Engineer: How does a nanobody hold a surface where charged side chains, exposed backbone and hydrophobic patches lie side by side? That is the problem on the bacterial enzyme dTDP-4-dehydrorhamnose 3,5-epimerase.

The target is: MSYKDFTVEKSKVFSEVLIIKPSVSIDLRGNIFTSYNKDFYTEILPEGLDFKHDKFAESKYNVLRGLHGDTKTWKLVSCVFGEIYEVVVDMRPDSPTYLKWDAWTLNSNEYSQILIPPHFINGYYVKTEKAVFHYKLAYQGGYIDANEQITVGWNASRLKIEWPCENPILQARDVK

The starting nanobody is: EVQLVESGGGLVQAGGSLRLSCVASGIISNLDYAAWYRQPPGNERDWVATILKKLPLYADSVKGRFTVSRDNAKNTLYLQMNSLEPEDTATYYCWDDERGIWGQGTLVTVSS

In silico complex, binder last:
């Protein structure tokens, strides 16, 4: 399915997680694409909810961040430099896909973005010497601090995630 | 307390049509993020269709035959099922994604 600036597909596992691919214009100088269009997302996001908060995270090789999420925040995630292995997990106990996961290689060649609804956690592993993760956040009220987020250890045995690494660089929050 | 009640199932001949309804009770009406699943006899529950506010999504097996829609005024999710096949025989369940709840199901039987 295609929208003016984007092609939209669903996750292989989750009907609620979308892969959004921009139309890329290529010429002799390089490429250009629309990374965000508010009108497109008004068709998907809850009424009156807009992306209002952007973050960038630069990481070196072998870094793993996650798994994190919360019950209110929509995230639009991408890799704007380098390459990452992005993982999403369904944390809704009564869901048909509870504790299941899906993953994508995201990079600065194809510009794919993942739209992640609330109640899903996510994380990523950095496959290149450097990567820059970008995400837009949509939430009501105030930003949910790390202490109030859903946090699950990156390699929790109940999730059975097939990470492309053995001993990633982690913060303590992400170990358990 | 929010509950989902499906209706509109029944026995139909192959090639026929049915319209399923899922009514949400006791809530502020918002089935903006909801889905239909089905459980064929002796099998697991399979995804059929999802509505993400204004974006409908369909399983390959039902594309072009089924249409998911919503009526906010009636707090109701619909599944219009056309060109039914015996393989569509299942109990059909409504899932409310925002509240994390299932309906009780409605049986659809498609005879050859």
């Amino acid at each position: 399915m295609s929208y003016k600036d984007f092609t939209v597909e669903k996750s292989k596992v989750f009907s609620e997680v979308l892969i959004i691919k921009p139309s890329v214009s290529i010429d002799l100088r390089g490429n250009i694409f629309t990374s965000y269009n508010k009108d497109f997302y008004t068709e998907i996001l809850p009424e009156g909810l807009d992306f209002k908060h952007d973050k960038f995270a630069e990481s070196k090789y072998n870094v793993l961040r996650g798994l994190h999420g919360d019950t209110k925040t929509w995230k639009l995630v991408s890799c704007v430099f380098g390459e990452i292995y992005e993982v999403v997990v369904d944390m809704r106990p009564d869901s048909p896909t509870y504790l299941k996961w899906d993953a994508w290689t995201l990079n600065s060649n194809e510009y794919s973005q993942i739209l992640i609804p609330p109640h899903f956690i996510n994380g990523y592993y950095v496959k290149t010497e450097k990567a820059v993760f970008h995400y837009k956040l949509a939430y009501q009220g105030g930003y949910i601090d790390a202490n109030e987020q859903i946090t699950v250890g990156w390699n929790a045995s109940r999730l059975k995630i097939e990470w492309p690494c053995e001993n990633p660089i982690l913060q303590a929050r992400d170990v358990k | 307390e929010v509950q989902l009640v499906e209706s509109g199932g029944g026995l139909v001949q192959a090639g026929g049509s049915l319209r399923l309804s899922c009514v949400a009770s006791g809530i502020i009406s918002n089935l903006d993020y909801a889905a239909w699943y089905r459980q064929p006899p002796g099998n697991e529950r399979d995804w059929v269709a999802t509505i993400l506010k204004k974006l409908p999504l369909y399983a390959d097996s039902v594309k072009g035959r089924f249409t998911v829609s919503r009526d906010n005024a009636k707090n109701t999710l619909y599944l219009q099922m056309n060109s039914l096949e015996p393989e569509d025989t299942a109990t059909y369940y409504c899932w409310d994604d925002e509240r994390g709840i299932w309906g009780q199901g409605t049986l659809v039987t498609v005879s050859s």

Analyst: All structures and outcomes here are computed, with nothing measured experimentally. Numbering is sequential along each chain, without an antibody scheme. Each step is compared with the reference, the best design so far.

Engineer: Does K53N, in CDR2, loosen the binder's hold?

Analyst: No, the predicted hold is about the same. The binder's Lys53 hydrogen-bonds to the backbone of target Thr42 and Leu45 and forms a salt bridge with Glu47. Asparagine keeps the Leu45 bond and still rests against the target's helical Glu43 and Ile44, so the salt bridge looks dispensable. The starting design remains the reference.

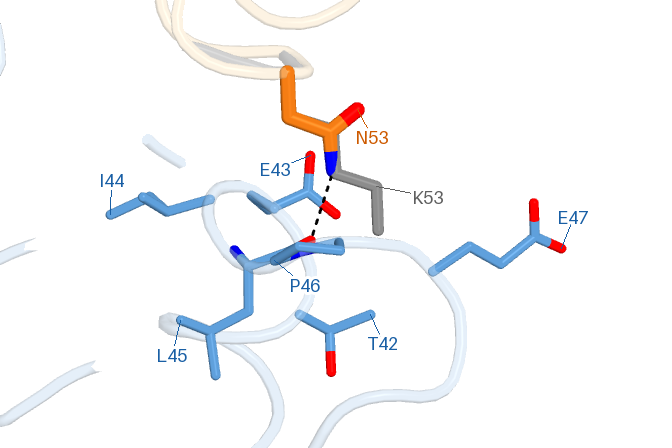
K53N, with the old side chain in gray, the new one in orange and target residues Thr42 to Glu47 in blue. Each close-up shows one of several predicted models, with close polar atoms joined by dashes; only those that persist from model to model count as bonds in the text.

Engineer: Does K53Q weaken or strengthen the grip?

Analyst: It weakens the predicted grip greatly. Glutamine is only one methylene longer than asparagine and keeps the same contacts with target Glu43, Ile44 and Leu45, so these do not explain the drop.

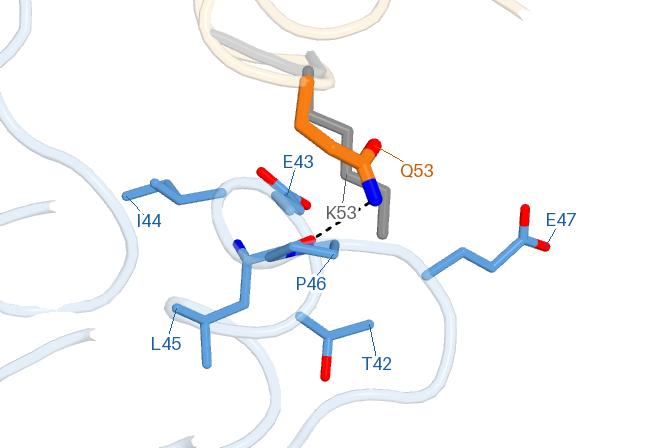
K53Q beside target residues Thr42 to Glu47.

Engineer: If the binder carried T50S+W95R, would it bind more strongly?

Analyst: No, predicted binding is far weaker, with no reliable placement on the target. In the reference, CDR2's Thr50 hydrogen-bonds to target Ser15, and CDR3's Trp95 covers the target loop from Asp94 to Pro96. Swapping a broad ring for a flexible cation could be costly, but neither mutation is tested alone.

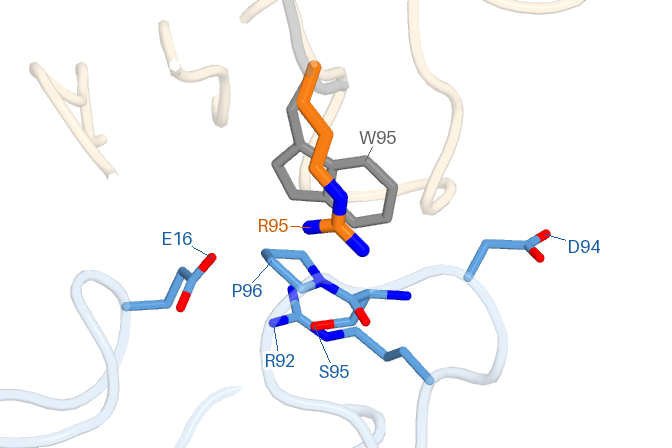
W95R, superimposed on the reference pose, near target Arg92, Asp94, Ser95 and Pro96.

Engineer: Does E98R reduce the hold?

Analyst: No, the modelled hold is essentially unaffected. Neither side chain at this CDR3 position keeps steady contact with the target, which probably explains why reversing the charge matters so little. The reference stays.

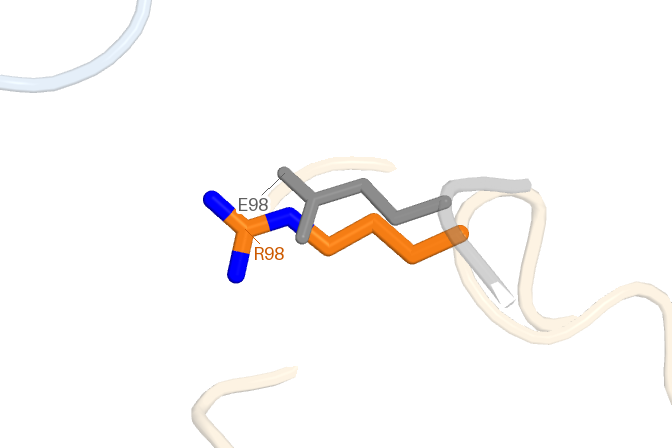
E98R, with no target residue close enough to draw.

Engineer: Which way does K53Y move the grip?

Analyst: The predicted grip weakens. Tyrosine lies against target Glu43, Ile44 and Glu47 but makes none of lysine's backbone hydrogen bonds, and the binder's Tyr33 also loses its bond to target Leu45. The ring seems to cover this spot without satisfying its polar groups.

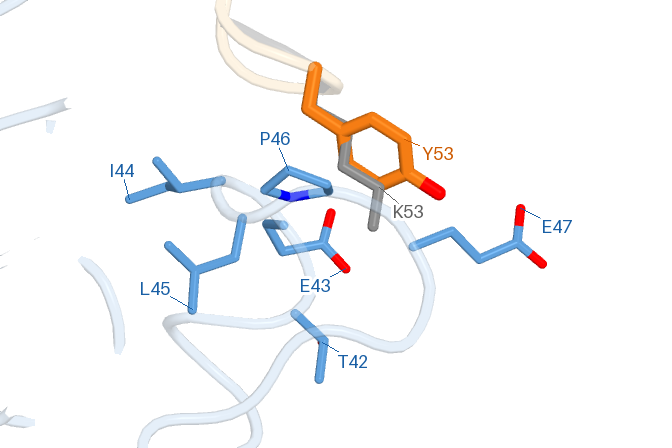
K53Y beside target Glu43, Ile44, Leu45 and Glu47.

Engineer: With L52F in CDR2, would binding get stronger?

Analyst: No, it is expected to stay about the same. Phenylalanine keeps leucine's contacts with target Glu16 and Leu18 and also reaches Ile44, Trp74 and Leu115. Elsewhere, binder Leu55 meets target Val8 and binder Trp95 bonds to target Glu16, but the binder's Thr50 and Lys53 lose their bonds to target Ser15 and Thr42. Gains and losses may cancel, and the reference keeps leucine.

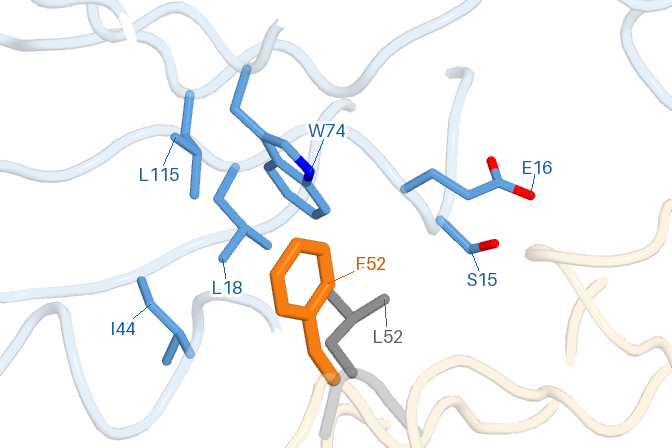
L52F among target Glu16, Leu18, Ile44, Trp74 and Leu115.

Engineer: Does L55Y+D97Y loosen the hold?

Analyst: Yes, the predicted hold is reduced. In CDR2, position 55 trades contact with target Met1 for Val8. In CDR3, Tyr97 touches target Glu16 and Arg92, removing aspartate's like-charge encounter with the former but also its salt bridge with the latter. Either mutation could be responsible.

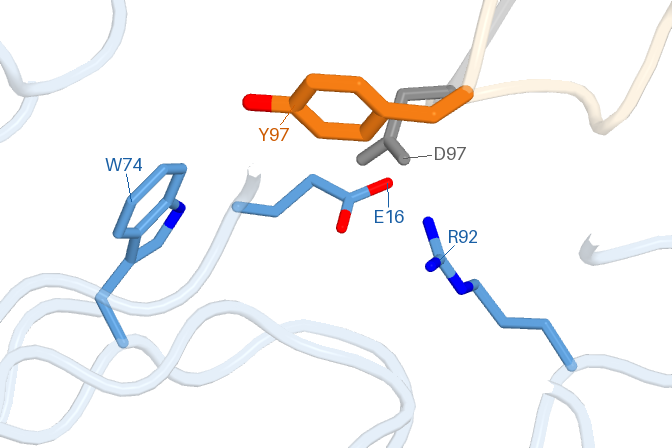
D97Y near target Glu16, Trp74 and Arg92.

Engineer: Is the grip weaker or stronger with L55I?

Analyst: Weaker, in the prediction. Isoleucine retains the contact with target Met1 and adds Ile44, so lost contact is not the explanation. Branching next to the backbone may suit this position less well.

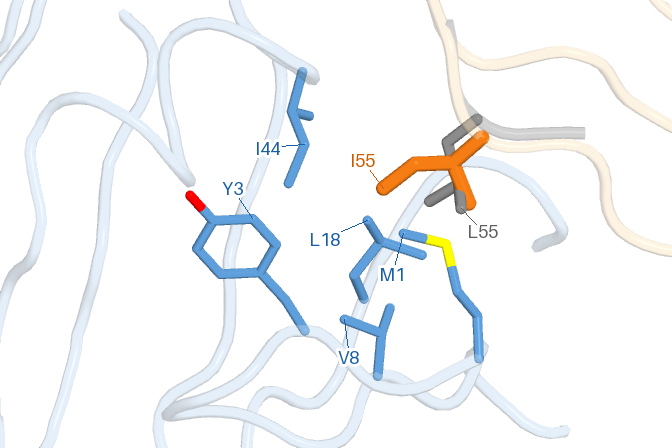
L55I near target Met1, Val8, Leu18 and Ile44.

Engineer: Would L57K, also in CDR2, strengthen binding?

Analyst: No, predicted binding falls sharply, and the binder's placement becomes uncertain. The binder's Leu57 only grazes target Lys10, Ser15 and Leu18. A positive charge near that lysine might be unwelcome, though such light contact says little.

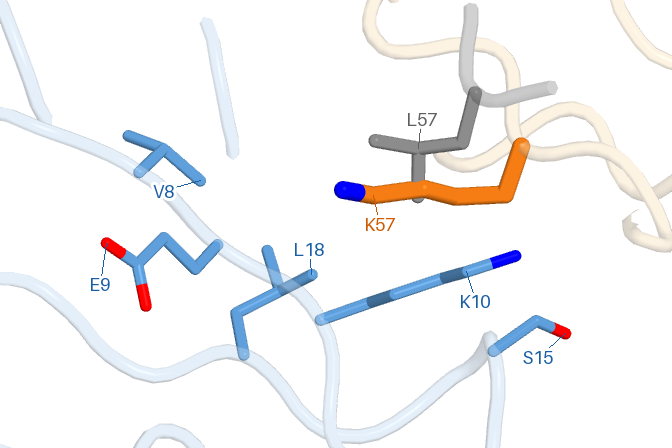
L57K near target Lys10, Ser15 and Leu18.

Engineer: Does K53H reduce the hold?

Analyst: No, the computed hold is about equal. Histidine hydrogen-bonds to the backbone of target Thr42, Glu43 and Leu45, and to Glu47 in place of the salt bridge. Unlike tyrosine, this smaller ring appears able to serve the exposed backbone. The reference is unchanged.

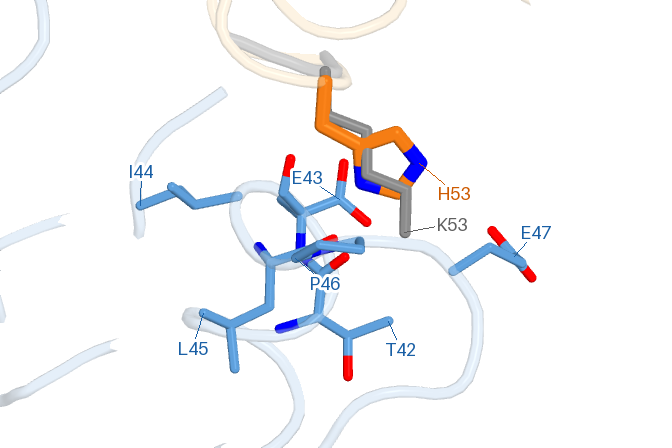
K53H beside target Thr42, Glu43, Leu45 and Glu47.

Engineer: Does K53V weaken the grip or strengthen it?

Analyst: It is predicted to weaken it severely, leaving no dependable binding geometry. Valine's short, nonpolar side chain cannot replace lysine's bonds to the backbone of target Thr42 and Leu45, which may contribute.

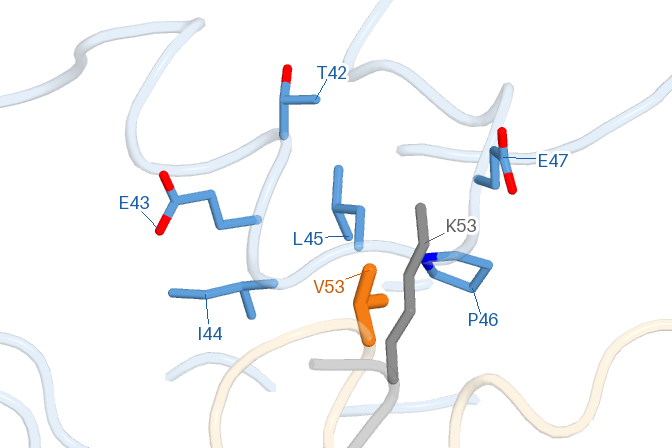
K53V beside target residues Thr42 to Glu47.

Engineer: If the binder carried L55F, would binding improve?

Analyst: No, modelled binding is much weaker, and no trustworthy pose emerges. A rigid ring may fit poorly where leucine meets target Met1. Yet the tyrosine variant, with its accompanying mutation, fares less badly, so bulk is an incomplete explanation.

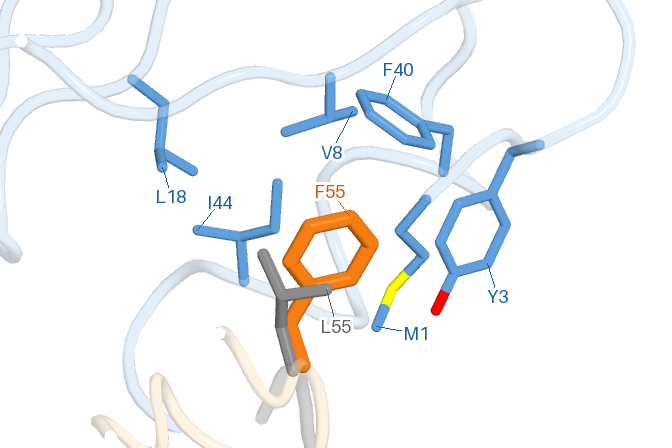
L55F near target Met1, Tyr3, Val8, Leu18, Phe40 and Ile44.

Engineer: Does L55D loosen the hold?

Analyst: Yes, by a large margin in the prediction, and the complex is poorly defined. Leucine's contact with target Met1 lies in largely hydrophobic surroundings, where a carboxylate would probably shed water with little in return.

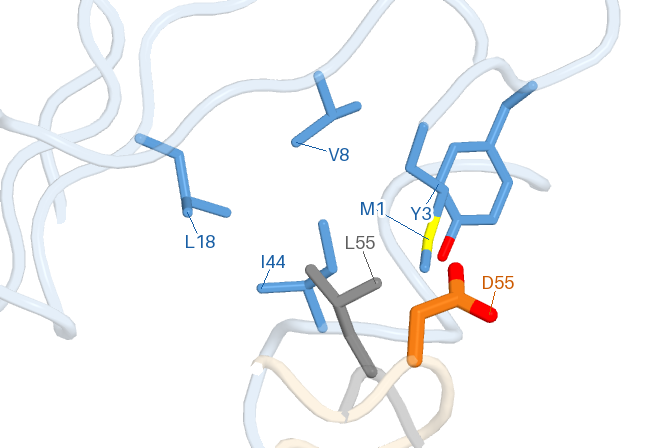
L55D, superimposed on the reference pose, near target Met1, Val8, Leu18 and Ile44.

Engineer: Is the grip stronger or weaker with L57P?

Analyst: The expected grip is far weaker, with no settled pose. Proline removes a backbone NH and restricts the chain, which could matter more than leucine's faint contact with target Lys10, Ser15 and Leu18.

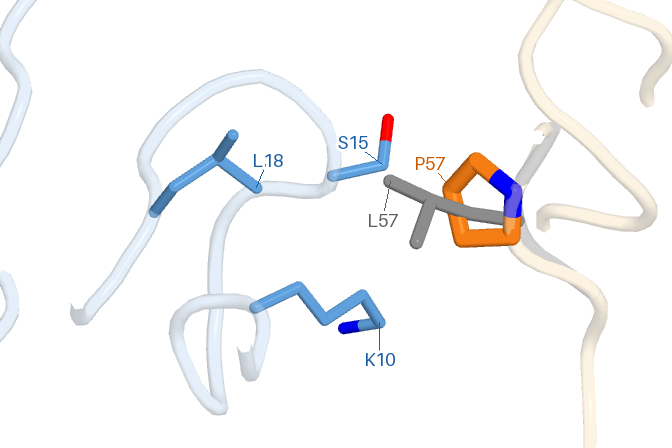
L57P, superimposed on the reference pose, near target Lys10, Ser15 and Leu18.

Engineer: Would L57Y make binding stronger?

Analyst: No, predicted binding again drops steeply, without a convincing pose. A cation, a proline and an aromatic ring all fare badly here. The binder's Leu57 may therefore help shape CDR2, since its slight contacts do not explain such sensitivity.

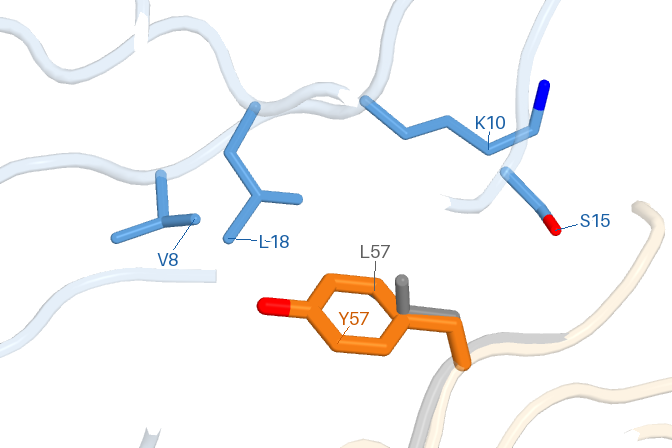
L57Y near target Val8, Lys10, Ser15 and Leu18.

Engineer: Does Y33L, in CDR1, reduce the hold?

Analyst: Yes, the predicted hold is greatly reduced, and the binder has no reliable position. Its Tyr33 hydrogen-bonds to the backbone of target Ile44 and Leu45 while leaning against Pro46 and Trp74. Leucine lacks both the hydroxyl and the flat ring, and either loss could matter.

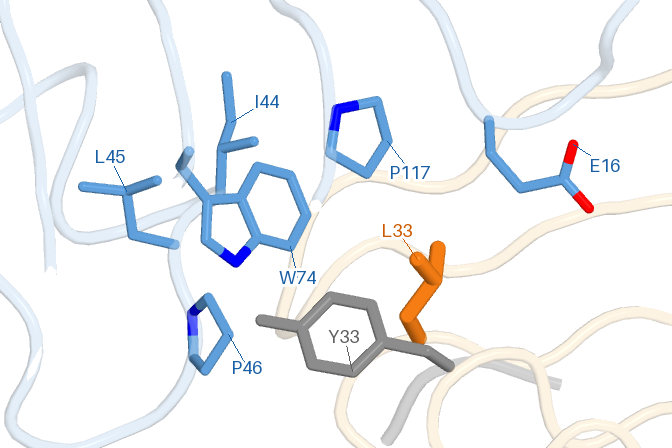
Y33L near target Ile44, Leu45, Pro46 and Trp74.

Engineer: Does K53N+G100L weaken or strengthen the grip?

Analyst: It strengthens the predicted grip, and this design becomes the reference. The binder's Asn53 bonds to the target's Leu45 backbone as before. In CDR3, Gly100 only brushes target Asp94, whereas leucine rests against Arg92, whose long side chain offers nonpolar surface. The binder's Asp97 also shifts its packing from target Glu16 to Arg92. Since K53N alone changes little, G100L probably supplies the gain, though it is tested only alongside Asn53.

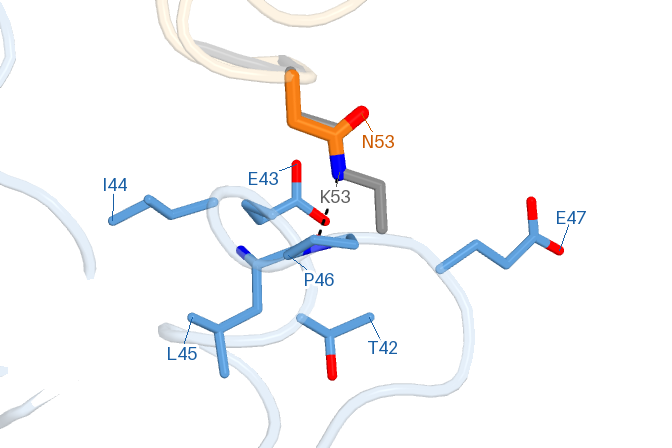
K53N beside target Glu43, Ile44 and Leu45.

Engineer: If this reference carried D97M, would it bind more strongly?

Analyst: Yes, binding is predicted to get stronger, and the mutation is kept. The binder's Asp97 has a salt bridge with target Arg92 but sits near the like-charged Glu16. Neutral, flexible methionine lies against Glu16 instead, and relieving that repulsion plausibly outweighs the lost bridge. CDR1 adjusts too: Asp32 touches target Pro46 and bonds to the Glu47 backbone, while Tyr33 exchanges its bond to target Leu45 for one to Trp74.

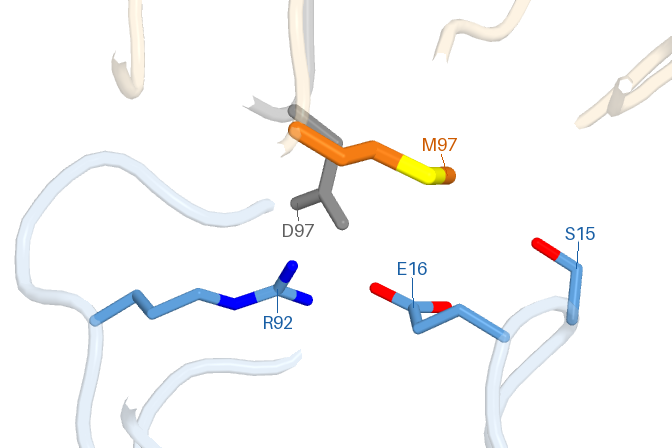
D97M near target Ser15, Glu16 and Arg92.

Engineer: Which design is best overall?

Analyst: The one with K53N+D97M+G100L. Its interface is modelled with confidence, and its predicted binding is far stronger than the starting design's.

Its sequence is: EVQLVESGGGLVQAGGSLRLSCVASGIISNLDYAAWYRQPPGNERDWVATILNKLPLYADSVKGRFTVSRDNAKNTLYLQMNSLEPEDTATYYCWDMERLIWGQGTLVTVSS

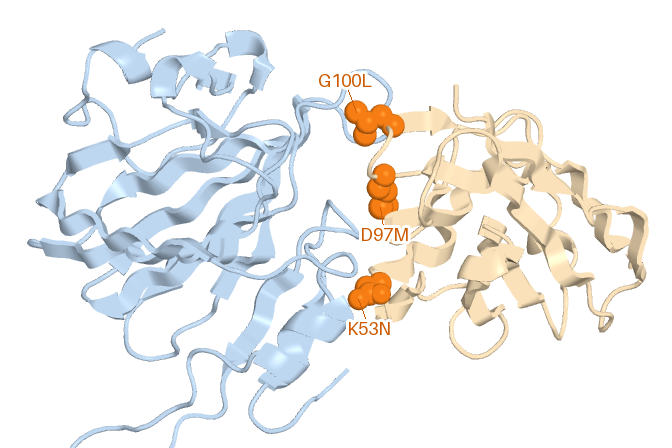
The final complex, with the target in pale blue, the binder in pale orange and the side chains changed by K53N+D97M+G100L as orange spheres.

Engineer: What does this target want from a binder?

Analyst: The predictions favor hydrogen bonds to the exposed target backbone from Thr42 to Leu45, supplied by binder Tyr33 and by asparagine, histidine or lysine at 53. They favor leucine at binder position 55, which ends up against target Leu18 and Ile44, and at 57, while 52 accepts leucine or phenylalanine. In CDR3, they favor methionine at 97 beside target Glu16 and leucine at 100 against target Arg92 and His119.

The binder's Tyr37, Trp95 and Trp102 cover the target loop from Asp94 to Pro96, its Trp47 and Thr50 meet target Ser15, and its Lys54 holds target Glu43, though none is tested alone.

The predictions argue against glutamine, tyrosine or valine at binder position 53, leucine at 33, an acid at 97, and casual replacement of Leu55 or Leu57. On this surface, well-fitted side chains and satisfied backbone groups appear to count for more than salt bridges or added bulk.